Researcher: The target is an Rpn family recombination-promoting nuclease/putative transposase from a Deltaproteobacteria bacterium, possibly one domain of it: MSMPELKDAKDALEDLSAKDEAREIARLREKARLDMDSIMANAKKEGRAEGLAEGEAKGRAEGEAKGRAEQSLLLLKKLLSDAVTSALSNAHLAELTGLTEAEVARERAERSK

The starting binder is a nanobody: EVQLVESGGGLVRAGGSLRLSCAASLRTSSGVTEVTGWFRQDPGKEREFVAAIIWSSGATSYPDSVKGRFTISKDNARNAVYLQMNNLKPEDTAVYYCAVNLIRRGLGGLNTYWGQGTQVTVSS

How does it sit?

Modeller: It lies against a mostly helical stretch of the target, Gln71 to Gly98; residues named outside that range are the binder's, numbered sequentially rather than by an antibody scheme. CDR3 covers the target's Leu75 and Leu79 and hydrogen-bonds to Asp82. CDR1 meets Leu88 and Leu96, CDR2 meets His92, and framework residues Phe39, Phe49 and Trp114 cover Ala83, Val84 and Ala87. These structures, and every verdict on binding, are computed rather than measured.

Researcher: The first step changes glycine 109 to serine and threonine 112 to serine, in CDR3. Gly109 grazes the target's Leu75 and Lys78, while Thr112 hydrogen-bonds to Asp82.

Modeller: Predicted binding is stronger, making this the current lead. Both serines keep the old contacts. Elsewhere, Arg105 trades a bond to the target's Leu96 backbone for packing against Thr97, and Trp114 reaches Ala83. The benefit may be indirect.

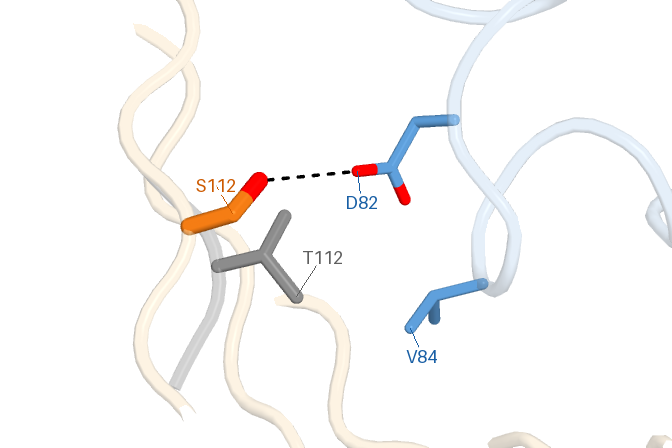
Threonine 112 to serine beside Asp82 and Val84, with the old side chain gray, the new one orange and target residues blue. Each close-up shows one of several predicted models, with close polar atoms joined by dashes; the text follows the consensus of the predictions, so the two can differ.

Researcher: What about glutamate 34 to arginine, glycine 108 to valine and leucine 110 to threonine? Glu34 in CDR1 has no steady partner, Gly108's backbone bonds to the target's Lys78, and Leu110 touches Lys78, Leu79 and Asp82.

Modeller: All three carry forward, with stronger predicted binding. Val108 keeps the backbone bond and adds packing against Gln71, Leu74 and Leu75. Thr110 holds Lys78 and Leu79, while Arg34 stays unengaged. Covering the leucines with valine plausibly helps, though its share isn't isolated.

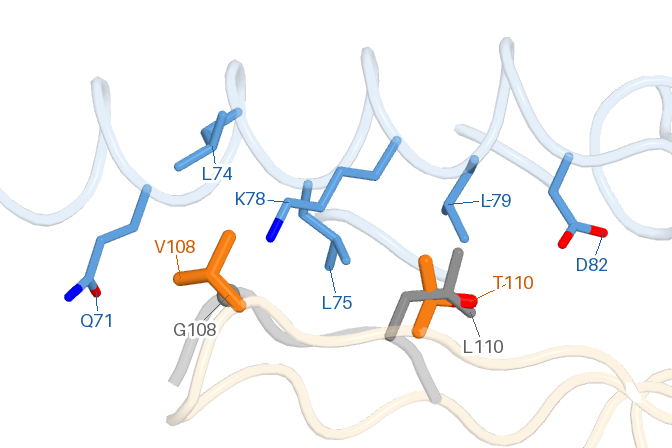
Glycine 108 to valine and leucine 110 to threonine, with target Gln71, Leu74, Leu75, Lys78 and Leu79.

Researcher: Next come isoleucine 54 to phenylalanine, alanine 59 to leucine, valine 108 to serine and threonine 110 to glycine. In CDR2, Ile54 touches the target's His92 and Leu96, and Ala59 touches His92. The other two line the helix from Gln71 to Leu79.

Modeller: Predicted binding is far weaker, and no reliable pose emerges. Larger side chains may crowd His92 while smaller ones give up CDR3 packing.

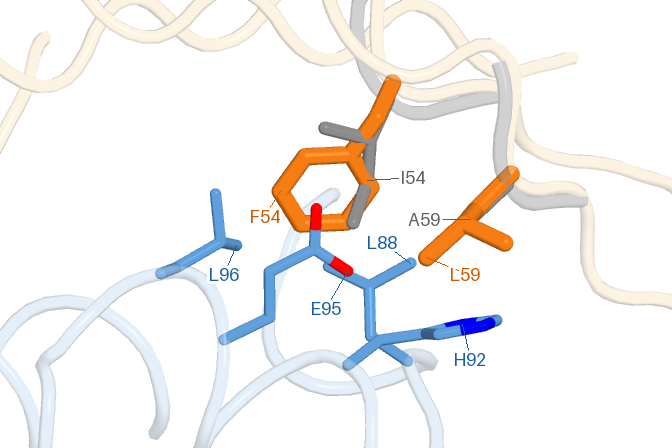
Isoleucine 54 to phenylalanine and alanine 59 to leucine, overlaid on the earlier pose near target His92 and Leu96.

Researcher: And isoleucine 54 to lysine, serine 57 to histidine, valine 108 to methionine and threonine 110 to valine? Ser57 hydrogen-bonds to the target's Glu95; the others pack as just described.

Modeller: This gives much weaker predicted binding, with no trustworthy placement. A charged lysine against nonpolar Leu96 could be costly, but any of the four might contribute.

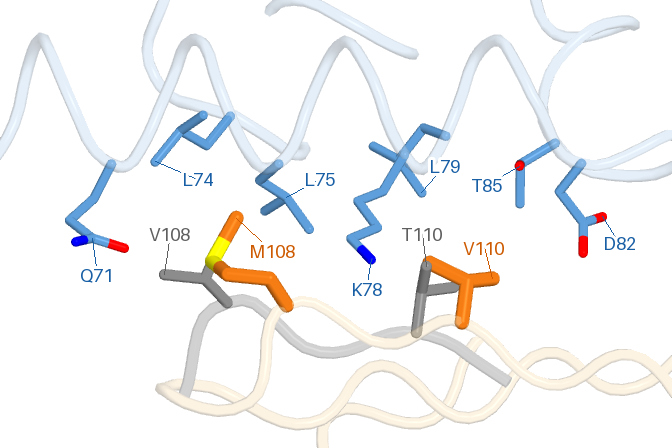
Valine 108 to methionine and threonine 110 to valine, near target Leu74, Leu75, Lys78 and Leu79.

Researcher: Within CDR3, take asparagine 101 to leucine, isoleucine 103 to leucine, arginine 105 to alanine and serine 109 to glycine. Asn101 bonds to the target's Asp82 and touches Val84 and Thr85. Ile103 covers Leu75, Leu79 and Leu96, Arg105 bonds to Ser72 and Thr97's backbone, and Ser109 brushes Leu75.

Modeller: Binding is predicted to be far weaker, and the complex is uncertain. Leucine cannot make asparagine's hydrogen bond to Asp82, which is one possible cause.

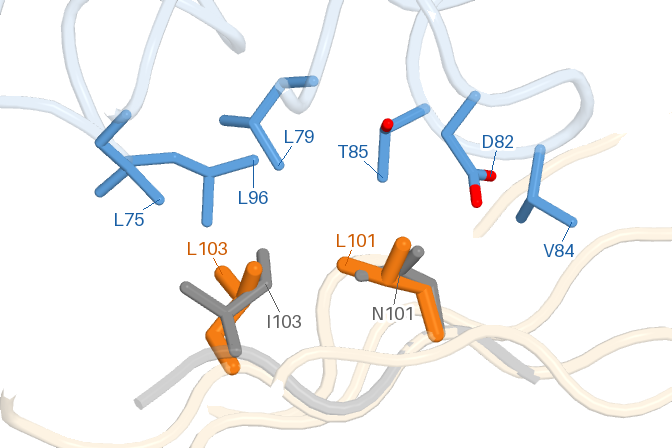
Asparagine 101 and isoleucine 103 each to leucine, on the earlier pose with target Leu75, Leu79, Asp82 and Leu96.

Researcher: Suppose asparagine 101 to leucine and serine 109 to glycine come instead with isoleucine 54 to leucine, at the contact with the target's His92 and Leu96?

Modeller: Again predicted binding is far weaker, without a dependable pose. Glycine 109 was compatible with the starting pose, so suspicion falls more on positions 101 and 54.

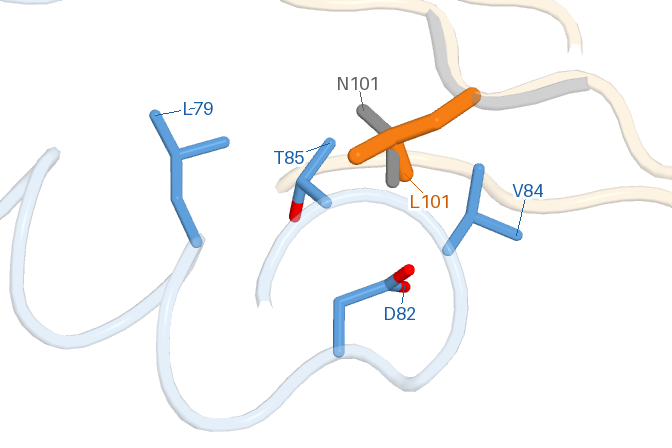
Asparagine 101 to leucine, on the earlier pose beside target Asp82, Val84 and Thr85.

Researcher: How about valine 35 to glutamate and arginine 105 to phenylalanine? Val35 in CDR1 sits against the target's Thr85, Leu88 and Leu96; Arg105 meets Ser72, Leu75 and Thr97.

Modeller: The pair leaves predicted binding much weaker and the placement unresolved. Burying a carboxylate among leucines is probably unfavorable, and phenylalanine lacks arginine's hydrogen-bond donors.

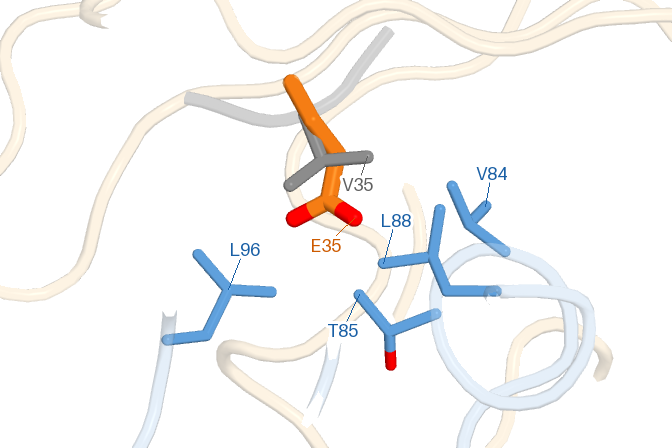
Valine 35 to glutamate, on the earlier pose among target Thr85, Leu88 and Leu96.

Researcher: The next step is glycine 37 to glutamine in CDR1 and alanine 52 to serine in CDR2. The old residues just skim the target's Val84 and Leu88, respectively.

Modeller: Predicted binding is about the same, so the current lead stays. Gln37 bonds to Val84's backbone and rests against Val84 and Leu88, while Ser52 bonds to His92. However, Val35 loses the target's Thr85, Phe39 loses Ala83 and Ala59 loses His92, so gains and losses may cancel.

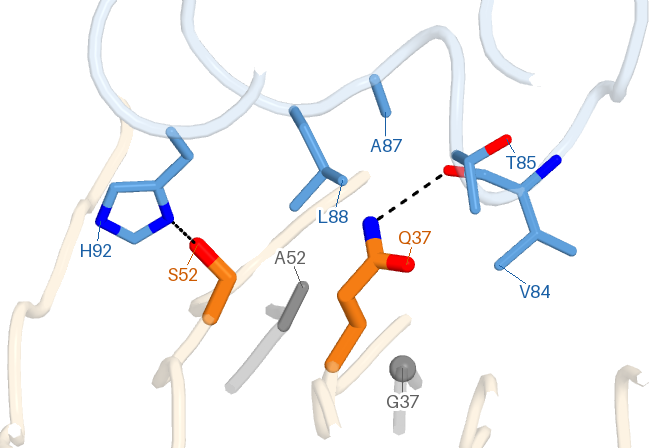
Glycine 37 to glutamine and alanine 52 to serine, with target Val84, Leu88 and His92.

Researcher: Consider valine 35 to phenylalanine, threonine 60 to leucine, serine 61 to threonine and asparagine 101 to lysine. Val35 and Asn101 share the target's Thr85. In CDR2, Thr60 and Ser61 graze His92, and Ser61 also skims Ala87, Leu88 and Ser89.

Modeller: Far weaker binding is predicted, with no convincing arrangement. The ring may be too large for position 35, and lysine too long for 101, despite a charge that complements Asp82.

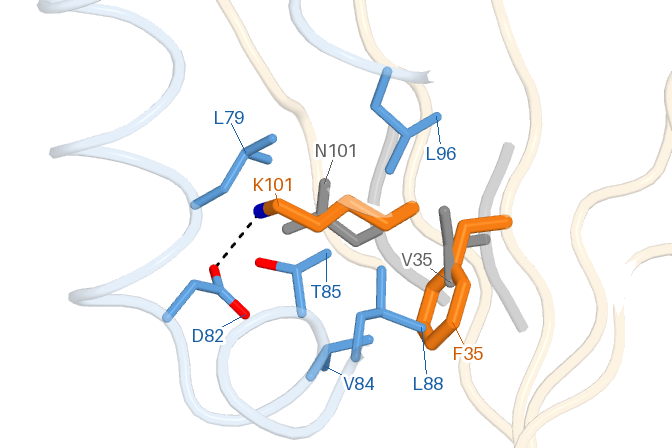
Asparagine 101 to lysine and valine 35 to phenylalanine, near target Asp82, Thr85 and Leu88.

Researcher: What of isoleucine 54 to valine, valine 108 to isoleucine and serine 112 to aspartate? Their present target partners include His92, Lys78 and Asp82, respectively.

Modeller: Predicted binding is weaker. Val54 loses His92 and hardly reaches Leu96, Ile108 packs but lacks the backbone bond to Lys78, and Asp112 puts negative charge beside Asp82. Lost contacts and repulsion could both contribute.

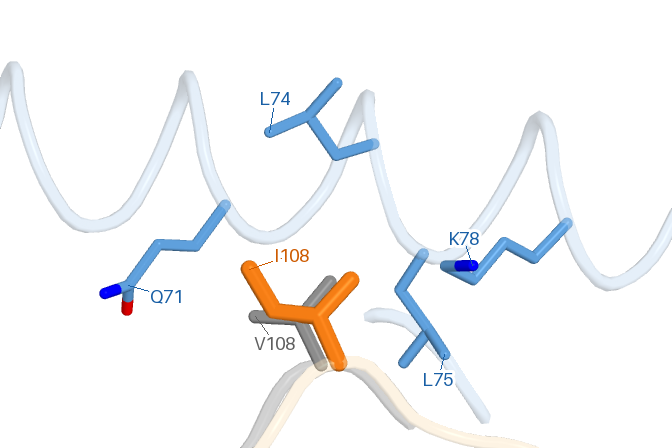
Valine 108 to isoleucine, against target Gln71, Leu74, Leu75 and Lys78.

Researcher: Now serine 112 to aspartate comes with isoleucine 103 to lysine and arginine 105 to glutamine. The old residues hold the target's Asp82, its leucine patch, and Ser72 and Thr97, respectively.

Modeller: Predicted binding is essentially unchanged, and the substitutions aren't kept. Neither Lys103 nor Gln105 makes steady contact. Asp112 sits near Asp82's like charge but touches Val84, and Arg34 reaches Leu96. The contacts don't explain why the losses cost so little.

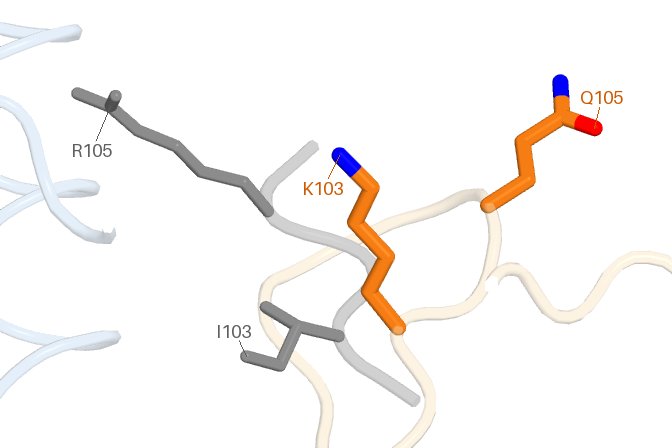
Arginine 105 to glutamine and isoleucine 103 to lysine, with the old binder laid onto the new pose and no target residue near enough to draw.

Researcher: Then isoleucine 103 to leucine, serine 109 to valine, threonine 110 to glycine and serine 112 to alanine? Between them, these touch the target's Leu75, Lys78, Leu79, Asp82 and Leu96.

Modeller: Here predicted binding is far weaker, and no pose is credible. Alanine cannot keep the side-chain bond to Asp82, and glycine may remove packing and loosen CDR3; the combination could be too much.

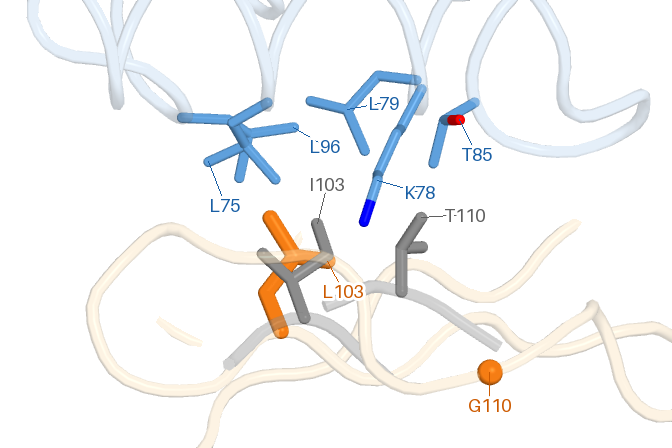
Isoleucine 103 to leucine and threonine 110 to glycine, on the earlier pose with target Leu75, Lys78, Leu79 and Leu96.

Researcher: Another step combines valine 35 to leucine, alanine 52 to serine, serine 61 to threonine and alanine 99 to glycine. Val35 presses on the target's Leu88, which Ala52 and Ser61 skim; Ala99 in CDR3 grazes Val84.

Modeller: The prediction is much weaker binding, with the geometry in doubt. Even leucine may overfill position 35, although glycine could also unsettle the base of CDR3.

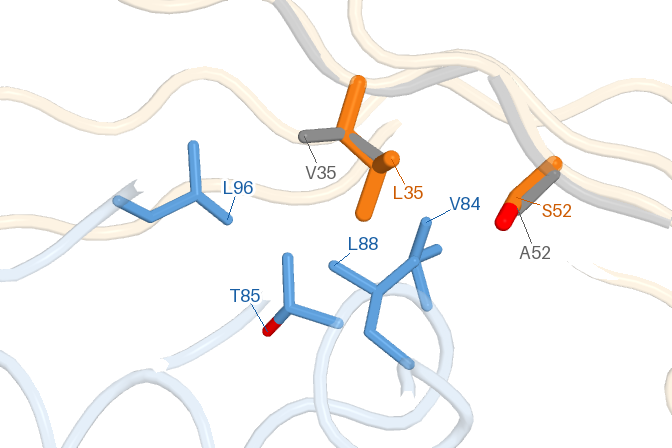
Valine 35 to leucine and alanine 52 to serine, on the earlier pose near target Val84, Thr85, Leu88 and Leu96.

Researcher: And tryptophan 55 to threonine, serine 57 to isoleucine, serine 61 to threonine and asparagine 111 to glutamine? Trp55 in CDR2 and Asn111 in CDR3 lack steady partners, Ser57 bonds to the target's Glu95, and Ser61 grazes His92.

Modeller: Predicted binding is stronger, and this becomes the current lead. Thr61 hydrogen-bonds to His92, Ile57 only brushes Glu95, and Thr55 and Gln111 remain unengaged. Ile54 gains Leu88, while Val35 trades Leu96 for Val84. The His92 bond may help, but Thr61 also appeared in two variants predicted far weaker, so context matters.

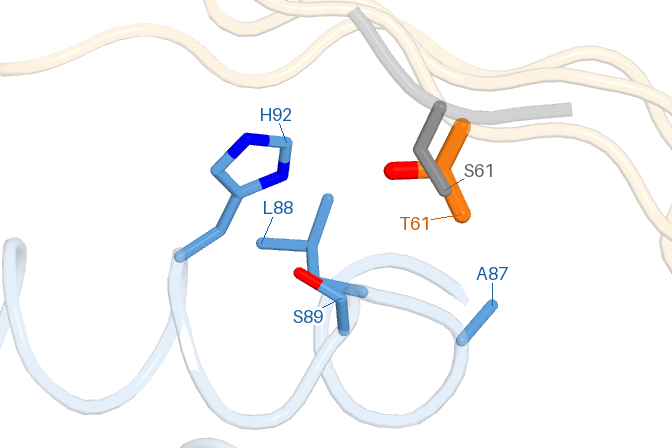
Serine 61 to threonine, beside target Ala87, Leu88, Ser89 and His92.

Researcher: Next are threonine 33 to isoleucine, glycine 37 to tryptophan, alanine 59 to leucine and arginine 105 to threonine. In CDR1, Thr33 skims the target's Leu96 and Gly37 its Val84. Ala59 touches His92, and Arg105 holds Leu75 and Thr97.

Modeller: These make predicted binding far weaker, leaving no firm pose. Position 37 accepted glutamine, but tryptophan there or leucine at 59 may be too bulky.

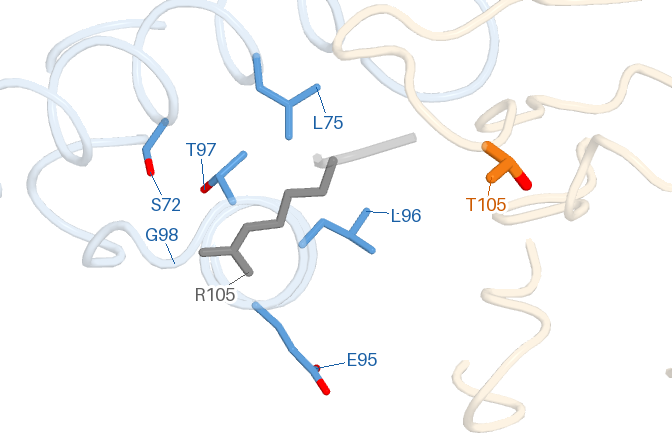
Arginine 105 to threonine, on the earlier pose near target Ser72, Leu75 and Thr97.

Researcher: What about isoleucine 57 to alanine, threonine 60 to asparagine and asparagine 101 to proline? The first two brush the target's Glu95 and His92, and Asn101 bonds to Asp82.

Modeller: Predicted binding is much weaker, and the binder cannot be placed reliably. Proline cannot supply that bond and may distort CDR3.

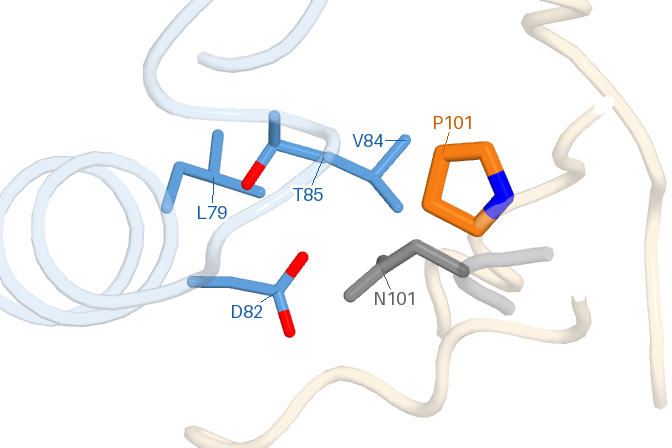
Asparagine 101 to proline, with target Leu79, Asp82, Val84 and Thr85.

Researcher: Which design is best overall?

Modeller: The current lead, carrying Arg34, Thr55, Ile57, Thr61, Val108, Ser109, Thr110, Gln111 and Ser112. Its predicted binding is far stronger than the start's, with moderate confidence in the interface. Its sequence is: EVQLVESGGGLVRAGGSLRLSCAASLRTSSGVTRVTGWFRQDPGKEREFVAAIITSIGATTYPDSVKGRFTISKDNARNAVYLQMNNLKPEDTAVYYCAVNLIRRGLVSTQSYWGQGTQVTVSS

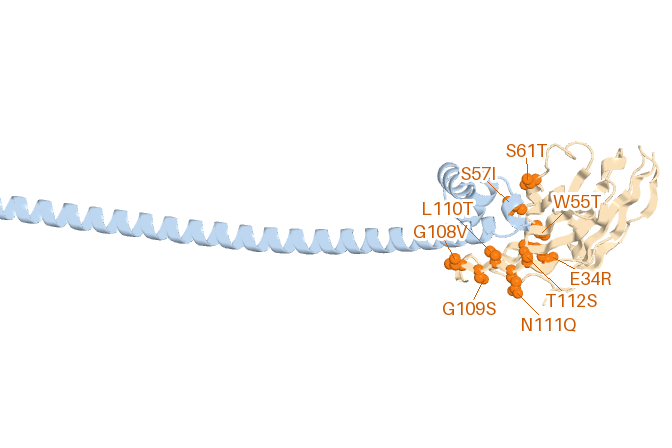
The whole final complex, with the target pale blue, the binder pale orange and side chains differing from the start as orange spheres.

Researcher: So what does this target want from a binder?

Modeller: The predictions favor compact, branched nonpolar side chains on its hydrophobic patches: the binder's Val35 and Ile54 around Leu88, and Val108 against Leu74 and Leu75. Framework aromatics cover the target's Ala83, Val84 and Ala87, and Thr110 covers Leu79. Small, neutral hydrogen-bonding side chains suit the polar spots, with Asn101 and Ser112 at Asp82 and Thr61 at His92. Ile103 and Arg105 add contacts but appear replaceable in at least one combination.

The predictions argue against bulk or charge at 35, replacing Ile54 or Asn101, leucine at 59 and glycine at 110. Each warning comes from substitutions made together, so it remains an inference.